# Side chains at a nanobody interface with an HTH bat-type domain protein

Our target was an HTH bat-type domain-containing protein from Sulfolobaceae.

Target sequence: MLLYVVIKTPNLLQFPEFIPKKVTVNILDIRVDGEKGKLLLEIRGDETSAKQVCEEPIKVSKYKFICTNYISSELLKILSQYTIMNGALTDDGIFWTLILNGYTELRELLNSLIDITKEVRVLKVVKAEKKDAITARQEQILRIALEAGFFDYPRRIGLKDLAKKLNISPSSLSEIIRRAEKNVITAYFEEREL

Starting nanobody, numbered sequentially rather than by an antibody scheme: EVQLVESGGGLVQPGGSLRLSCTASGMFSRIIFIGWYRQAPGNQRELAATILPDGELKYADSVKGRFTISRDKNTVYLQMNSLKPEDTAVYYCHLLAQSDDGIYLFYWGQGTQVTVSS

Predicted structure:
């Protein structure tokens, strides 16, 4: 059983020092490799402002960029164990949308977070009824691919570049996308049984 | 304005029993989970027992058959039988609930000490 959960944490990532007032930052994925967390970011703002937030931004549209940043944080070590759909950076903290494997995983997440901050708030808990369509990781990858312009014509990001941003091999990314596409397309036509 | 009030801890001899209670003051439309974690000196916090939304009960393997979790409205109980020295810990009440106005409430108790020694 999957849960969509929205929580708010303080901004423990030290982002504000290089975020201009005119950009919106969303965290799409977290990978922890040793002491550093690799963040996949979506930036909405002008190109000059986006380049101040991250290295080598990939332009998806006039005001939308995908890029990578590296941050060391105990918060990221915890959150990297879970599937993140979005981390919205705001003046009032970070709003995390997660896909969790049932209430046991929610309880474990909240227990882990209390060790680093007492200012965790749960904003939403919604049961997802799409268990047999796709996995949490497949859903995350499809959303990232969509937001990065992977499905656009012409494509805004290629398989190799997207795989690098996600810190996986191109062959693994291709397999994940293909399986997720098949499952989504299958579920779409099953719901339309006419 | 929601508070968790824990009680029932204390000193007991091996083989004895204690009953913990935790009352969540406030107005809830539903409780998503409620239960106890425990932390022994020098150890990490671990789940002891919890009640999940479908009425599912979950226990740590170390306490199965000896501990019984139950709930009456906003009060959760932990009946601890056949207590052992390794059950010595601070027991924390833990709650995730939704208020009548739809707001999610996540609270962690102050803890109650349980000491099992001769």
């Amino acid at each position: 059983m999957l849960l969509y959960v929205v929580i708010k944490t303080p901004n423990l990532l030290q982002f504000p020092e290089f975020i201009p007032k005119k950009v919106t930052v969303n965290i799409l994925d977290i990978r922890v490799d040793g002491e550093k967390g690799k963040l996949l970011l979506e930036i909405r703002g002008d190109e000059t402002s986006a380049k101040q937030v991250c290295e080598e931004p990939i332009k998806v549209s006039k005001y939308k960029f995908i890029c990578t940043n590296y941050i060391s944080s105990e918060l990221l070590k915890i959150l990297s164990q879970y599937t993140i759909m979005n981390g919205a950076l705001t003046d009032d903290g970070i709003f995390w949308t997660l896909i969790l494997n049932g209430y046991t995983e929610l309880r474990e997440l909240l227990n882990s977070l209390i060790d680093i901050t007492k200012e965790v708030r749960v904003l939403k808990v919604v049961k997802a009824e799409k268990k047999d369509a796709i996995t949490a990781r497949q859903e995350q990858i499809l959303r990232i691919a969509l937001e990065a312009g992977f499905f656009d014509y012409p494509r805004r990001i290629g398989l190799k570049d997207l795989a690098k941003k996600l810190n996986i091999s191109p062959s693994s990314l291709s397999e994940i996308i293909r399986r997720a596409e098949k499952n989504v397309i299958t579920a779409y036509f099953e719901e339309r049984e006419l | 304005e929601v508070q968790l009030v824990e009680s029932g801890g204390g000193l007991v001899q091996p083989g004895g029993s204690l009953r913990l209670s935790c009352t969540a003051s406030g107005m809830f439309s539903r409780i998503i989970f409620i239960g106890w974690y425990r932390q022994a000196p020098g150890n990490q916090r671990e789940l002891a027992a919890t009640i999940l939304p479908d009425g599912e009960l979950k226990y740590a393997d170390s306490v199965k058959g000896r501990f019984t979790i139950s709930r009456d409205k906003n009060t959760v109980y932990l009946q601890m039988n056949s207590l052992k020295p390794e059950d010595t810990a601070v027991y924390y009440c833990h709650l995730l609930a939704q208020s009548d106005d739809g707001i999610y409430l996540f609270y962690w108790g102050q803890g109650t000490q349980v000491t099992v020694s001769s």

Nothing here was measured: every structure and every effect on binding was a computational prediction.

## 1. F33W and Y104G

The first design combined F33W in CDR1 with Y104G in CDR3 and scored far below the starting nanobody. Binder F33 had rested against target L106 and R107, while binder Y104 had lain along the target strand from V122 to V125, hydrogen-bonding to the V125 backbone. No reliable complex emerged. Losing the tyrosine ring was a plausible cause, though the substitutions were not separated.

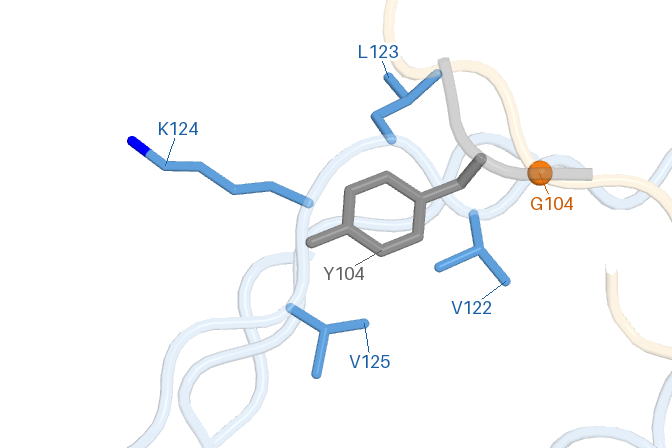
Y104G beside target V122 to V125, with the old side chain in gray, the new residue in orange and target residues in blue. These views use one predicted model apiece and draw its polar contacts as dashes; the discussion ignores those that don't recur across predictions.

## 2. F106D

With F106D in CDR3, predicted affinity was far lower than for the starting nanobody, still the current lead. The phenylalanine had covered target L110 and I114, and the variant could not be placed with confidence. Those hydrophobic helix residues probably offered a carboxylate nothing in exchange for its water.

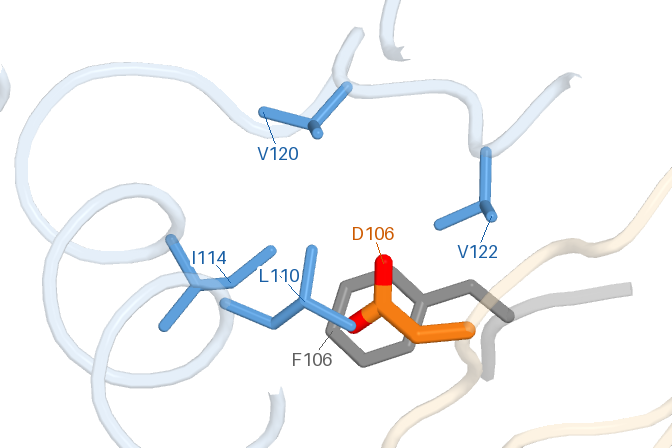
F106D, overlaid on the earlier pose, near target L110, I114 and V122.

## 3. F33D and T50D

The pair F33D and T50D underperformed the current lead in silico by a wide margin. Both original residues had touched target R107, so acids might have seemed natural partners, yet no dependable pose resulted. Binder F33 had also met target L106, and any attraction to the arginine may have been too little to repay the lost nonpolar contact.

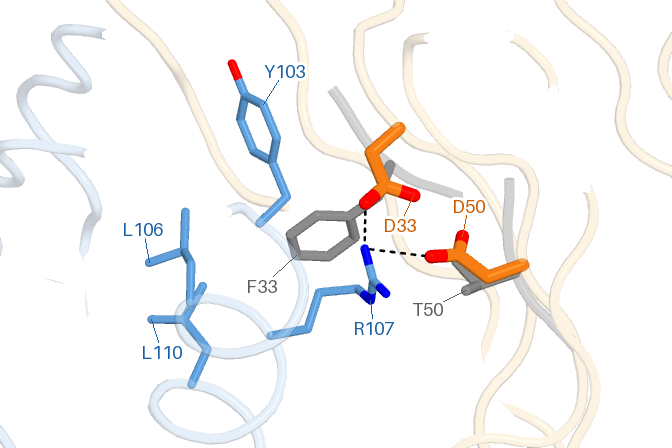
F33D and T50D with target Y103, L106, R107 and L110.

## 4. F33W and P53L

F33W, joined by P53L in CDR2, scored below the current lead. The tryptophan kept target L106 and R107 and reached L110, but the leucine lost the proline's contact with target Y103. Binder L47 also parted from target R107, and binder L96 from target L106. These losses perhaps outweighed the larger ring's extra reach.

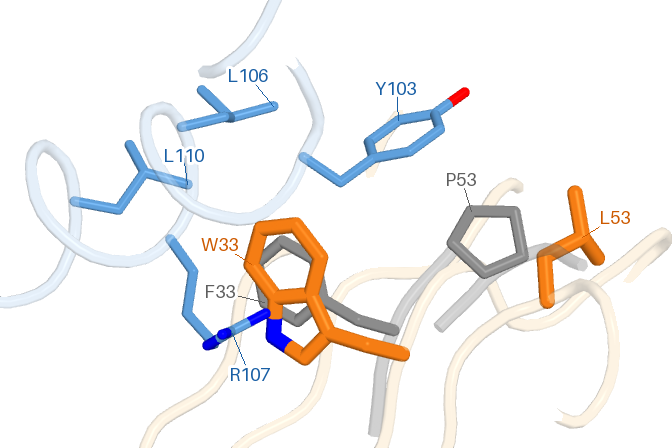
F33W and P53L among target Y103, L106, R107 and L110.

## 5. L52Y and P53I

The CDR2 substitutions L52Y and P53I scored above the current lead, and both were carried forward. Where L52 had only grazed target Y103 and T104, the tyrosine lay against Y103, T104 and R107 and hydrogen-bonded to the latter two. A ring tipped with a hydroxyl seemed well suited to this partly polar patch. Binder I53 kept the contact with target Y103, now joined by binder D54, and binder K58 no longer sat close to the like charge of target R107. The gain belonged to the pair.

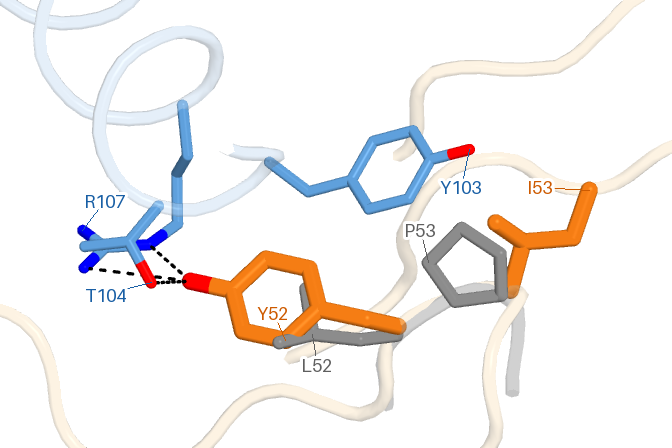
L52Y and P53I beside target Y103, T104 and R107.

## 6. L96F

Predicted affinity with L96F in CDR3 was far lower than for the current lead. The leucine had nestled among target L106, L110 and V122, and the phenylalanine variant yielded no trustworthy arrangement. The ring may have been hard to accommodate in this background, but there were no new contacts to confirm that.

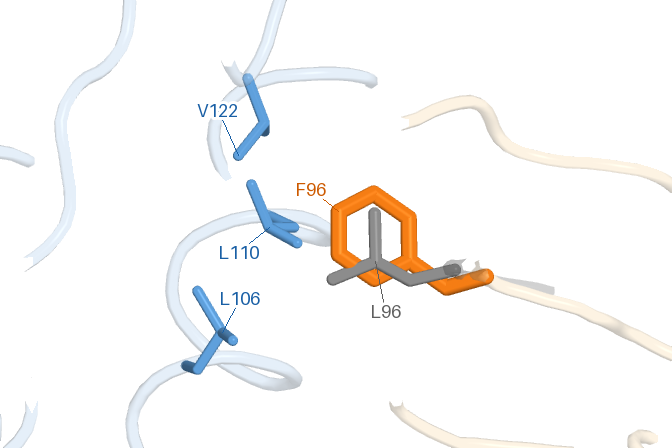
L96F with target L106, L110 and V122.

## 7. T50F and L96F

T50F together with L96F outperformed the current lead in silico, and both were kept. Binder F96 retained the leucine's hydrophobic partners and extended to target V125, while binder F50 lay against target R107. Binder L47 lost its contact with that arginine, and binder R45 its hydrogen bond to the target N111 backbone.

Only T50F distinguished this design from the previous one, so it made the difference when F96 was present. Perhaps it shifted how the nanobody sat, letting the other ring fit.

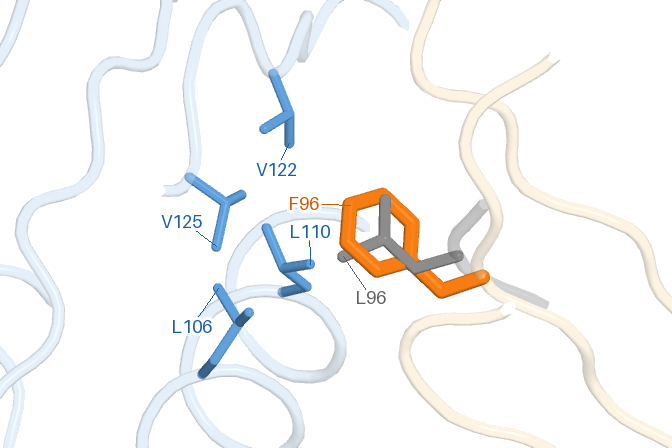
L96F with target L106, L110, V122 and V125.

## 8. Y52L

The reversion Y52L scored far below the current lead. It removed the ring that had met target Y103, T104 and R107, along with its hydrogen bonds, and left the binding mode uncertain. Leucine had been tolerated at the start, so the remodelled interface had apparently come to depend on the tyrosine.

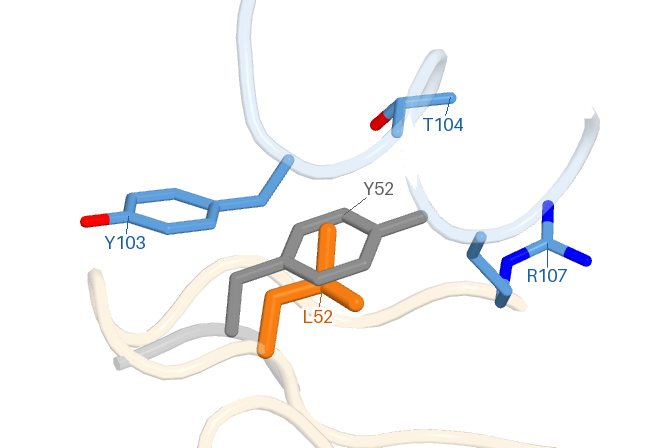
Y52L near target Y103, T104 and R107.

## 9. Y52S

Y52S gave a much lower predicted affinity than the current lead. Serine still touched target Y103 but reached neither T104 nor R107. Nearby contacts rearranged, with binder Y37 gaining a hydrogen bond to target N111 as binder R45 lost its own. A hydroxyl alone seemed insufficient without the ring that carried it across the gap.

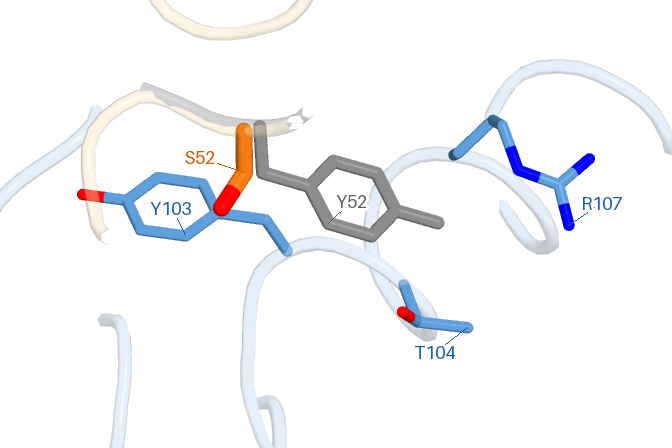
Y52S near target Y103, T104 and R107.

## 10. K58D

The charge reversal K58D in CDR2 was superior by the score and became the current lead. Lysine had merely brushed target T104 and R107, whereas aspartate hydrogen-bonded to T104 and formed a salt bridge with R107. Binder Y52 gave up its own bond to T104, while binder F33 and L47 regained target L106 and R107, respectively. Complementing the arginine's charge with the surrounding rings intact probably explained the gain.

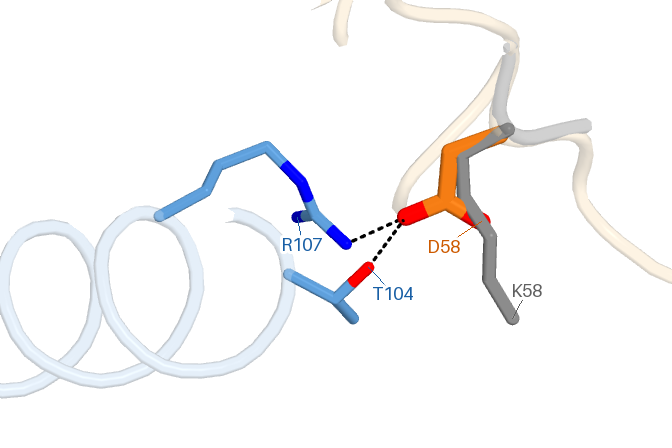
K58D beside target T104 and R107.

## 11. F106L

F106L heavily underperformed the current lead in silico. The phenylalanine had spanned target L110 and V122, but the leucine met N111 instead, and binder Y37 no longer leaned on target R107. The side chain's departure from the hydrophobic patch may have been the cost in this model.

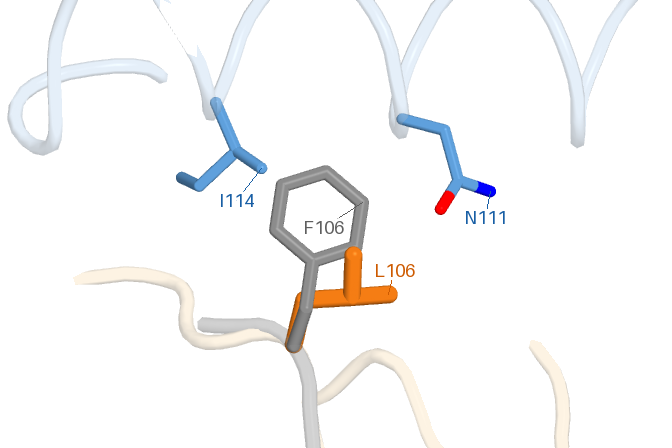
F106L near target N111 and I114, with the old binder overlaid on the new pose.

## 12. F33Q and Y104I

A design carrying F33Q and Y104I was far inferior to the current lead by the score. No convincing complex was predicted. Glutamine put a polar amide where a ring had met target L106, R107 and L110, and the shorter, branched isoleucine probably could not cover the target strand as tyrosine had. Either change could have been responsible.

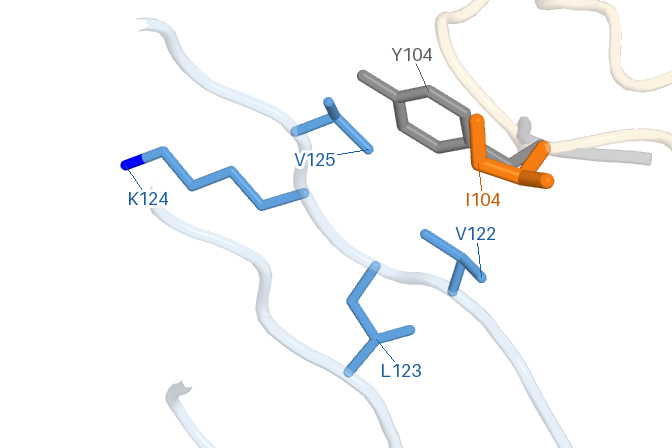
Y104I, overlaid on the earlier pose, along target V122 to V125.

## 13. R30G and F106L

R30G in CDR1 with F106L scored about level with the current lead, which stayed in place. Binder R30 had only skimmed target V125, and glycine made no lasting contact. This time the leucine held on to target L110, though not V122. The contacts did not explain why adding R30G made F106L tolerable.

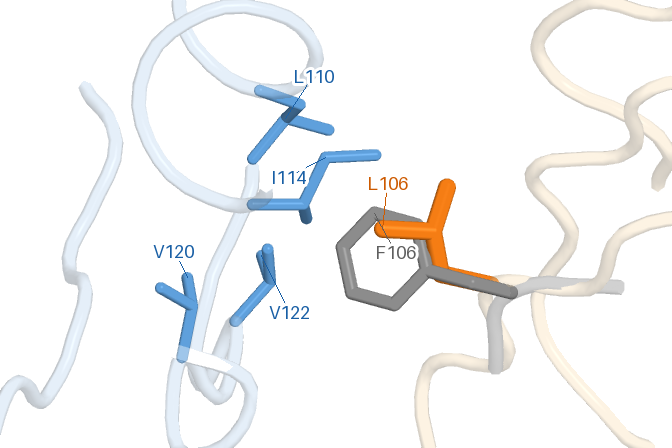
F106L with target L110, I114, V120 and V122.

## 14. R30N and I53V

R30N and I53V left predicted affinity essentially unchanged, and neither was retained. Asparagine lost the arginine's marginal contact with target V125, while valine sat against target Y103 as isoleucine had. Apparently neither the long basic side chain nor isoleucine's extra carbon had contributed much.

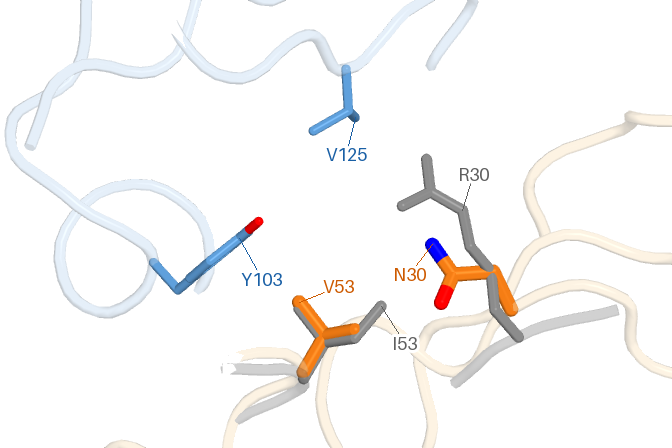
I53V and R30N with target Y103 and V125.

## 15. F50L and Y104D

With F50L and Y104D, the design scored far below the current lead. It had lost the rings facing target R107 and the V122 to V125 strand, and its position on the target was unresolved. Aspartate was probably a poor match for that largely nonpolar strand despite target K124, although F50L may have shared the blame.

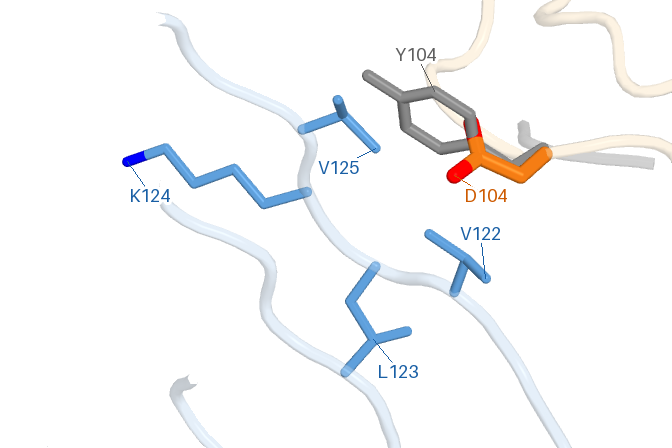
Y104D, overlaid on the earlier pose, along target V122 to V125.

## 16. F96D and F106Y

F96D combined with F106Y underperformed the current lead in silico. Aspartate kept none of the ring's contacts with target L106, L110, V122 and V125, and the tyrosine met I114 in place of L110 and V122. The nanobody adopted a different pose, possibly because the old one would have buried a charge among hydrophobic residues.

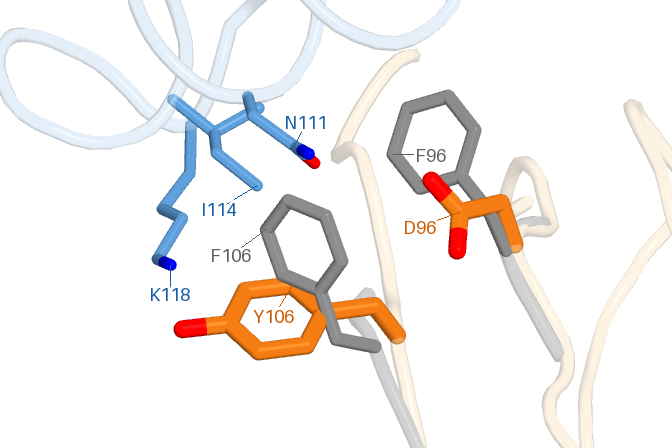
F106Y and F96D with target N111, I114 and K118, the old binder overlaid on the new pose.

## What the predictions favored

Design 10 was the best overall, carrying T50F, L52Y, P53I, K58D and L96F. It scored far above the starting nanobody, and its interface was predicted with moderate confidence.

Final sequence: EVQLVESGGGLVQPGGSLRLSCTASGMFSRIIFIGWYRQAPGNQRELAAFIYIDGELDYADSVKGRFTISRDKNTVYLQMNSLKPEDTAVYYCHLFAQSDDGIYLFYWGQGTQVTVSS

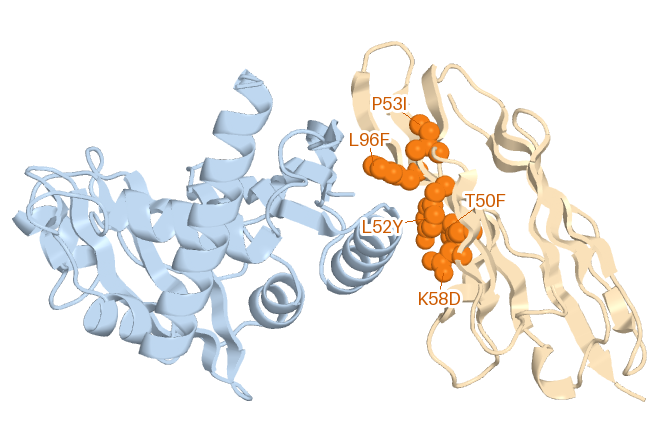
The final complex, with the target in pale blue, the binder in pale orange and side chains that differ from the start as orange spheres.

Around target Y103, T104 and R107, the predictions favored aromatic rings backed by well-placed polar groups: phenylalanines at binder positions 33 and 50, a hydrogen-bonding tyrosine at 52 and an aspartate at 58. The binder's framework residues Y37 and R45, never varied, added polar contacts with target R107, N111 and D115.

Across target L106, L110 and the V122 to V125 strand, they favored large hydrophobic surfaces: binder F96, provided F50 accompanied it, along with Y104 and F106. Every replacement of binder Y104 scored far lower, though each came with a second substitution, and leucine at binder 106 was tolerated only alongside R30G. Binder position 30 appeared permissive, and 53 accepted isoleucine or valine.

The predictions argued against shrinking binder Y52 and against designs that put acids at binder positions 33, 96, 104 or 106. Negative charge paid off at position 58, where it met the target's arginine without displacing a hydrophobic contact.